# Tuning a minibinder against a DUF3467 domain protein

The target was a protein containing DUF3467, a domain of unknown function.

Target sequence: MALPPPKPGTPIPLEIPPHVQPAYANLARISHAPAEFVLDFARFLPGDGKAVVTARVVMSPVALKLFLQAAAENLARFETNFGTINLPSGGSSSLADHLFRPFHGPQEPPPDKDKK

The starting design was a 93-residue minibinder: SRSRIAIAPSYDSENRRLDAAISYETEDQTIFAVLEGPPVRDLDDFRDVVRQALRALGVDEDEVEAVISIPAFEEFFRELRESGRASLVLELR

Predicted complex (target, then binder):
């Protein structure tokens, strides 16, 4: 059965079927090919032998970019209402550039004498 | 193919918890995790926690052992103990 087209400016209806269950995720893997991104959300708790993927989502590059913008806006509203989220490295506005760049430049140890 | 590992632990003293943000990047893939656990007692304990976390990100076993054995790893642990937070970024081959 087809729904009527929504009027301009009207939110698109969203239904959550009963079989869709909430999934806990504390690990994510983001990968891409030329036409798609794959988001794997997984649970990994102390004592587990492996991370278990609990949800896999495939998005076009445009959809992923819009998702990131929407998530960032919602996160900003959350922090306004409930306070800044402190990340383990002291919190930063850019996750990849600020959280994971404590040592600028190469960080690998000097090569040993019998390099592989 | 080059890869990058970043590990950023911090203590939450109010909840007596060790938190960590960890990432593993390759040319076309990024894996990150947010982990929590009890405070570590010493360097060996910390190595075990990091070993388990890196395995969860899919880091090869030989690379896992190399990461936890580099000289900078001890400084990384000392920084965590002294300031309550630290970070380590490594590039792998």
């Amino acid at each position: 059965m087809a729904l009527p087209p929504p009027k301009p400016g009207t939110p698109i209806p969203l239904e959550i079927p009963p079989h869709v269950q909430p999934a806990y995720a504390n690990l994510a893997r983001i990968s891409h090919a030329p036409a798609e991104f794959v988001l794997d959300f997984a649970r990994f708790l102390p004592g587990d032998g492996k991370a278990v993927v609990t949800a896999r989502v495939v998005m076009s590059p445009v959809a992923l970019k819009l998702f990131l913008q929407a998530a960032a806006e919602n996160l900003a509203r959350f922090e306004t209402n409930f306070g800044t989220i402190n990340l383990p490295s002291g919190g930063s506005s850019s996750l990849a550039d600020h959280l994971f760049r404590p040592f600028h430049g190469p960080q690998e140890p000097p090569p040993d004498k019998d390099k592989k | 193919s080059r890869s990058r590992i970043a590990i950023a632990p911090s203590y939450d003293s109010e909840n007596r918890r060790l938190d960590a943000a960890i990432s593993y990047e390759t040319e076309d893939q990024t894996i990150f995790a947010v982990l929590e656990g009890p405070p570590v007692r010493d360097l060996d304990d910390f190595r075990d926690v990091v070993r388990q976390a890196l395995r969860a990100l899919g880091v090869d076993e030989d690379e896992v052992e190399a990461v936890i054995s580099i000289p900078a790893f001890e400084e990384f642990f000392r920084e965590l103990r002294e300031s309550g937070r630290a970070s380590l970024v490594l590039e792998l081959r």

The site comprised a target strand from Asn26 to His32, loops around Phe44 and Pro88, and a later stretch around His98. The binder's third strand lay alongside the target strand. All structures and effects here came from computer predictions, not measurements.

Every substitution was made in the binder, and each candidate was compared with the working design, the best one up to that point.

## Pro9 to Phe, Gln29 to Glu, Ala33 to Leu

Together, these substitutions appeared beneficial to predicted binding and gave a new working design. Glu29 formed a salt bridge with target Arg29, against which glutamine had only packed. Leu33 extended alanine's contact with target Leu27 to Asn26 and Phe44, while Phe9 only grazed the Pro88 loop. Charge pairing and fuller hydrophobic packing were both plausible contributors.

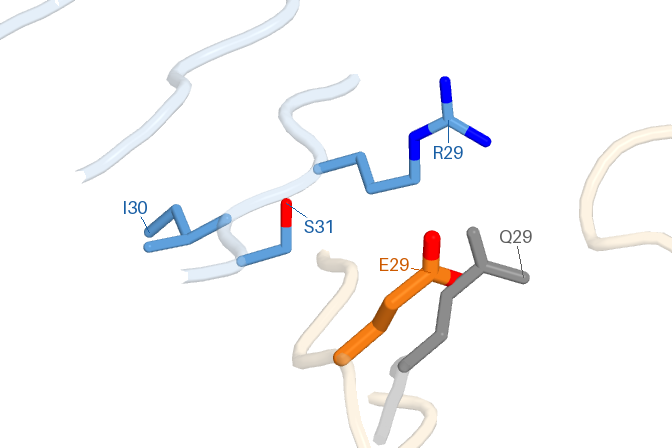
Gln29 to Glu beside target Arg29, Ile30 and Ser31, with the old side chain gray, the new one orange and the target blue. The close-ups each come from a single predicted structure, whose polar contacts are dashed; the text counts only contacts that most of the models share.

## Ala8 to Gly

The binder bearing Gly8 outperformed the working design in the prediction and replaced it. Alanine had rested on target Pro88, whereas glycine only brushed Pro88 and Ser89. The pose shifted, but the contacts did not explain the gain.

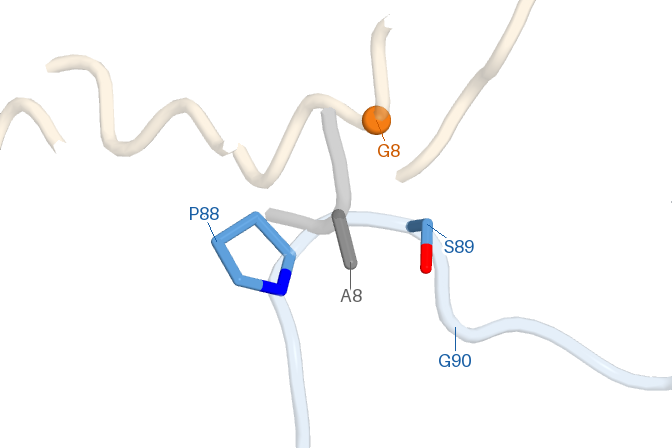
Ala8 to Gly near target Pro88, Ser89 and Gly90.

## Ile31 to Val

With this substitution, the binder was expected to bind about equally well, so the working design stood. Valine packed against target Leu27 and Arg29 as isoleucine had, suggesting that the extra carbon was dispensable.

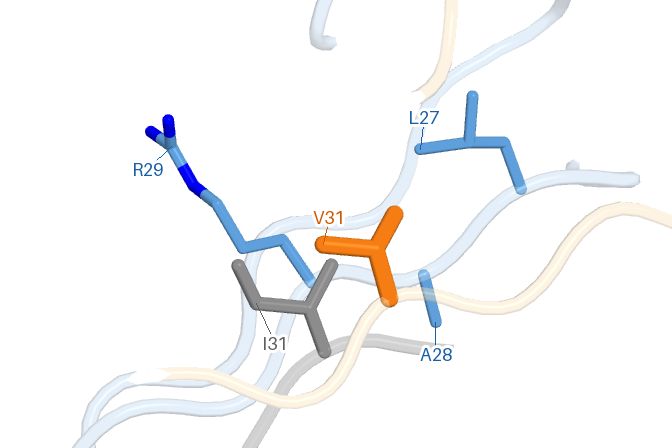
Ile31 to Val beside target Leu27, Ala28 and Arg29.

## Leu57 to Met, Leu92 to Phe

This pair raised the predicted affinity, and both were kept. Neither leucine had been in steady contact with the target. Met57 just reached target Leu27 and Phe92 made no lasting contact, leaving little to account for the improvement beyond a shifted pose.

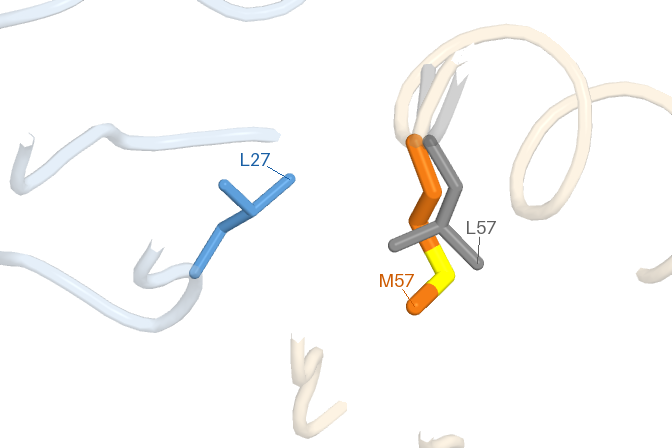
Leu57 to Met near target Leu27.

## Glu25 to Asn, Leu33 to Tyr

With these substitutions, the modelled binder held the target far less tightly, and both were dropped. Position 25 had no steady contact in either form. Tyr33 kept leucine's partners and added a hydrogen bond to the backbone of target Phe44. However, the pose moved, and contacts with target Pro46 and Gly90 were lost. The larger, polar ring may have fitted poorly.

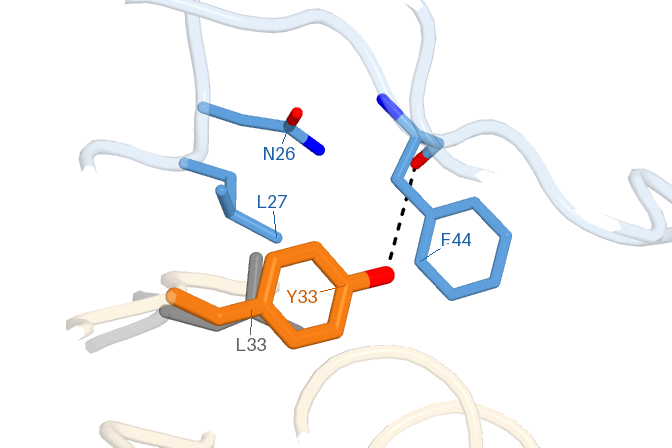
Leu33 to Tyr among target Asn26, Leu27 and Phe44, with the old binder laid onto the new pose.

## Phe9 to Asn, Ser10 to Tyr, Leu33 to Ser

Here the predicted association deteriorated sharply, and the candidate was discarded. Asn9 lost phenylalanine's light touch on the target's Pro88 loop, and Tyr10 gave up serine's packing on Pro88. Ser33 hydrogen-bonded to the backbone of target Asn26 but no longer reached Phe44. Lost packing in either region could have been responsible.

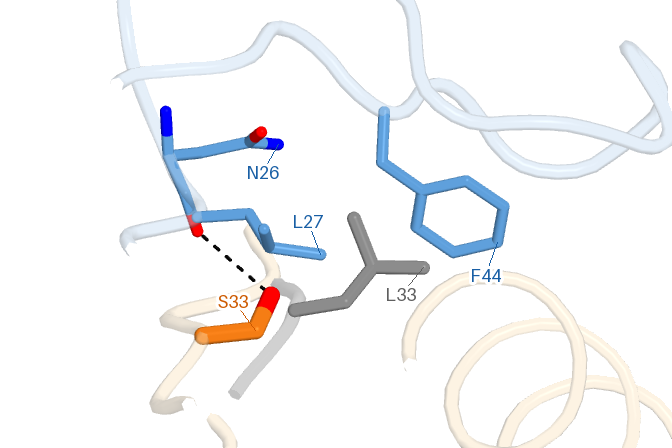
Leu33 to Ser among target Asn26, Leu27 and Phe44.

## Ala21 to Gly, Pro38 to Tyr

These substitutions appeared inconsequential for predicted binding and were not kept. Gly21 loosened alanine's contact with target Pro88. Tyr38 packed on target Pro46, as proline had, and added a hydrogen bond to its backbone. The effects may have cancelled, or both may have been small.

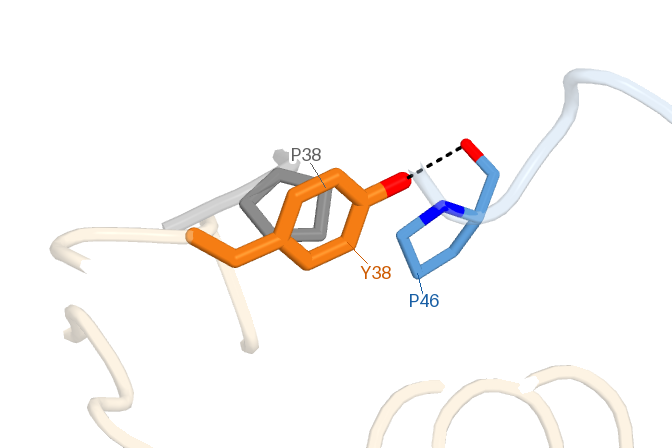
Pro38 to Tyr beside target Pro46.

## Phe32 to Met

The binder bearing Met32 performed like the working design in the model and was set aside. Methionine preserved the backbone hydrogen bond and packing with target Ala28, and also reached Leu27. An aromatic ring was apparently not essential.

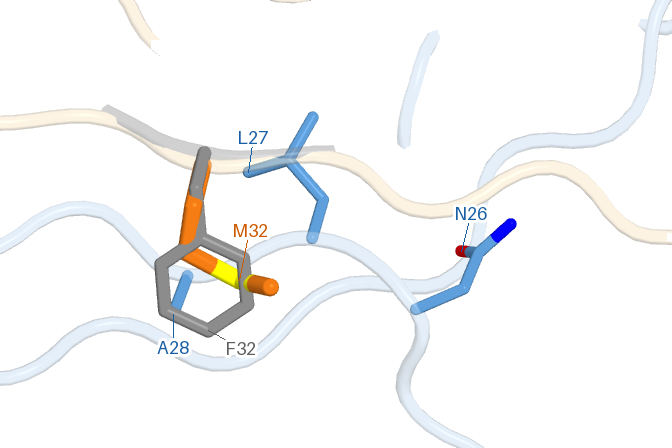
Phe32 to Met beside target Asn26, Leu27 and Ala28.

## Arg4 to Glu, Gln52 to Leu

With both made, the binder was predicted to bind worse, and neither was kept. Arg4 had packed on target His98 and hydrogen-bonded to it, but glutamate made no steady contact. Leu52 packed along target Phe44, Leu45 and Pro46, yet its side chain could not supply glutamine's hydrogen bond to the Gly47 backbone. Either missing bond might have mattered.

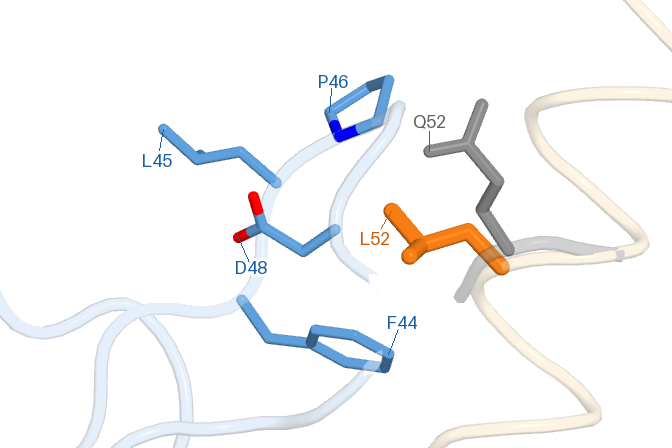
Gln52 to Leu near target Phe44, Leu45, Pro46 and Asp48, with the old binder laid onto the new pose.

## Leu33 to His, Val34 to Thr, Ser87 to Tyr

This trio greatly lowered the computed affinity and was rejected. His33 still touched target Leu27 and Phe44 and hydrogen-bonded to the Asn26 backbone, but it placed a polar ring against hydrophobic partners, a possible cost. Thr34 preserved valine's backbone bonds to target Asn26. Tyr87, like serine, only skimmed the target.

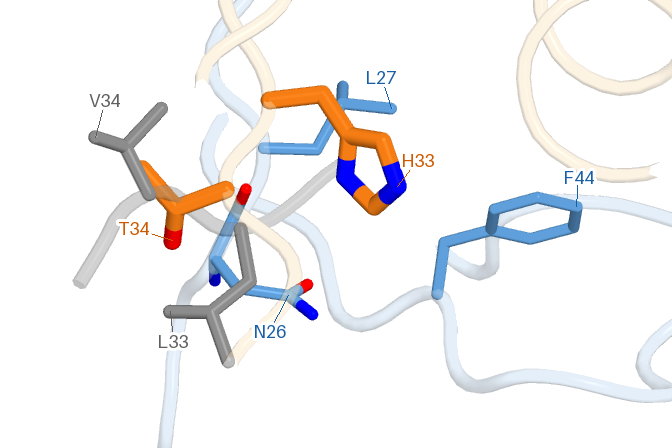
Leu33 to His and Val34 to Thr near target Asn26, Leu27 and Phe44.

## Phe32 to Leu, Ser87 to Pro

With this pair, the binder appeared to bind less tightly in the model, so the working design stayed. Leu32 retained the backbone bond to target Ala28 but lost the packing that phenylalanine and methionine had both provided. Pro87 gained contact with target Gly90 and Ser92, although proline, lacking a backbone NH, may have disturbed its own strand.

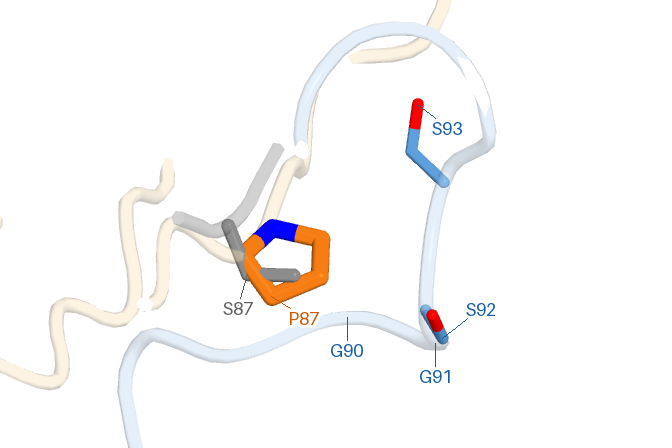
Ser87 to Pro near target Gly90 through Ser93, with the old binder laid onto the new pose.

## Ser10 to Gly, Leu88 to Lys

The predicted association seemed to hold, and neither substitution was adopted. Gly10 weakened serine's contact with target Pro88, while binder position 88 had no steady partner as leucine or lysine. Binder Val89 gained packing on target His98, perhaps offsetting a small loss.

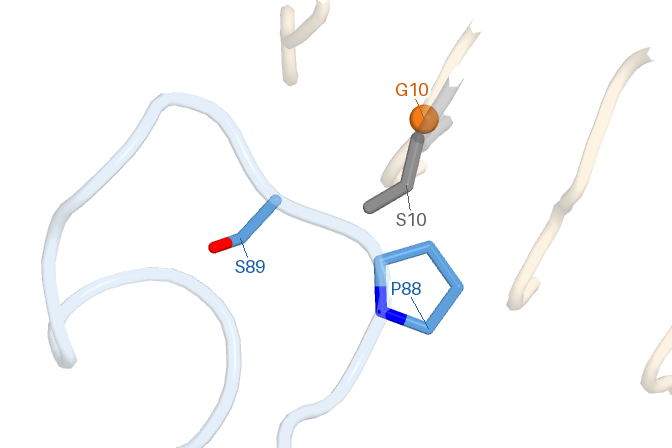
Ser10 to Gly near target Pro88 and Ser89.

## Arg4 to Phe, Phe32 to Arg

These substitutions appeared highly detrimental to predicted binding and were dropped. Phe4 lost arginine's hold on target His98. Arg32 kept the backbone bond to target Ala28 but no longer packed against it. Each change removed a side-chain contact, so the blame could not be assigned to just one.

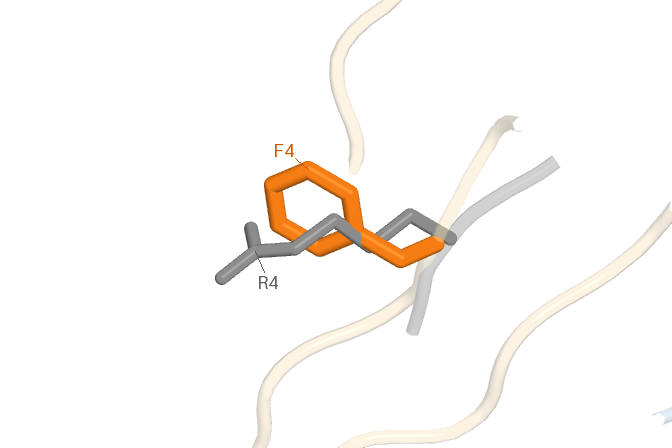
Arg4 to Phe, with the old binder laid onto the new pose and no target residue close enough to draw.

## Leu33 to Ser, Gln52 to Asn

The binder bearing this pair fell far below the working design in the prediction and was discarded. Ser33 again bonded to the backbone of target Asn26 while losing Phe44. Asn52, a carbon shorter than glutamine, lost both the packing on target Pro46 and the bond to Gly47. Both side chains were probably too short to engage that loop.

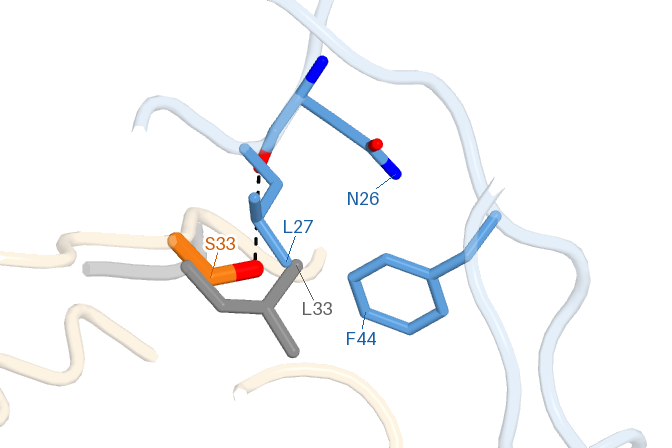
Leu33 to Ser near target Asn26, Leu27 and Phe44.

## Arg4 to Lys, Phe9 to Tyr, Ile31 to Leu

With these three made, the binder was expected to bind about as well, and the working design stood. Lys4 only grazed target His98, and Tyr9 brushed the Pro88 loop as phenylalanine had. Leu31 kept target Arg29 but lost Leu27, and binder Glu29 lost its salt bridge. The tolerance of these losses suggested that neither the His98 hydrogen bond nor the salt bridge was indispensable.

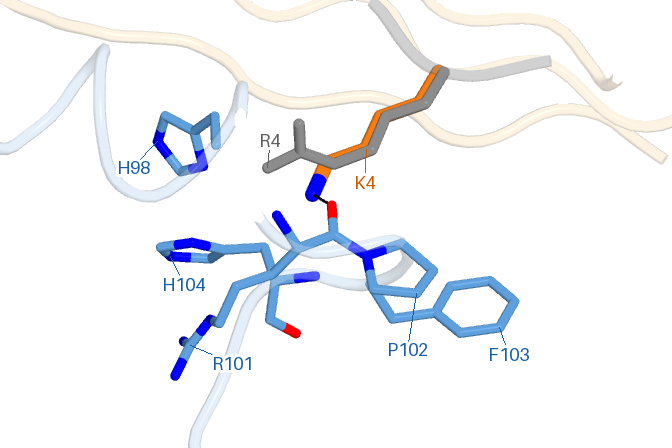
Arg4 to Lys near target His98 and Arg101 through His104, with the old binder laid onto the new pose.

## Ile31 to Val, Pro38 to Val

This pair raised the predicted affinity and became the working design. Val31 still packed on target Leu27 and Arg29, and Val38 took over proline's contact with target Pro46. Binder Phe9 gained a backbone hydrogen bond to target Ser89. Val31 alone had been neutral in an earlier design, which pointed to Val38 or the combination, though Val38 was never tried separately.

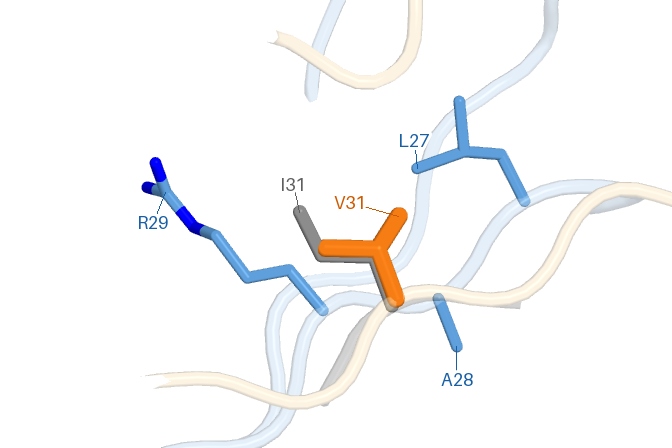
Ile31 to Val beside target Leu27, Ala28 and Arg29.

## The final design

That last candidate was the best overall, with a confidently modelled interface and far better predicted binding than the start. It carried Gly8, Phe9, Glu29, Val31, Leu33, Val38, Met57 and Phe92.

Final sequence: SRSRIAIGFSYDSENRRLDAAISYETEDETVFLVLEGVPVRDLDDFRDVVRQALRAMGVDEDEVEAVISIPAFEEFFRELRESGRASLVLEFR

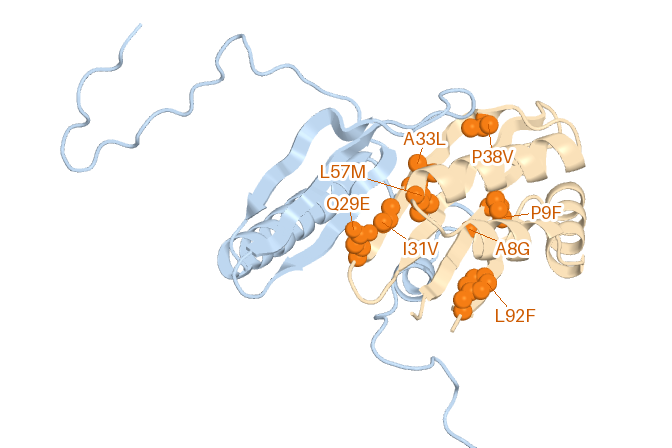
The final complex, with the target pale blue, the binder pale orange and the side chains that differ from the start as orange spheres.

## What this target wants from a binder

The predictions favored a strand pairing, with the backbones of binder positions 30, 32 and 34 bonded to target Ile30, Ala28 and Asn26. Along that strand, they favored leucine at 33 against target Leu27 and Phe44, a branched hydrophobic residue at 31, and phenylalanine or methionine at 32 against Ala28. Glutamate at 29 complemented target Arg29, though its salt bridge seemed optional.

Around the strand, the favored binder had Gln52 reaching the target's Gly47 backbone, Val38 on Pro46, arginine or lysine at 4 near His98, and small residues at 8, 10 and 21 beside Pro88.

The predictions argued most strongly against serine, histidine or tyrosine at 33, even though each added a hydrogen bond. They also disfavored leucine or arginine at 32, leucine or asparagine at 52, and glutamate or phenylalanine at 4. All of these came with other substitutions, so their individual costs remained uncertain.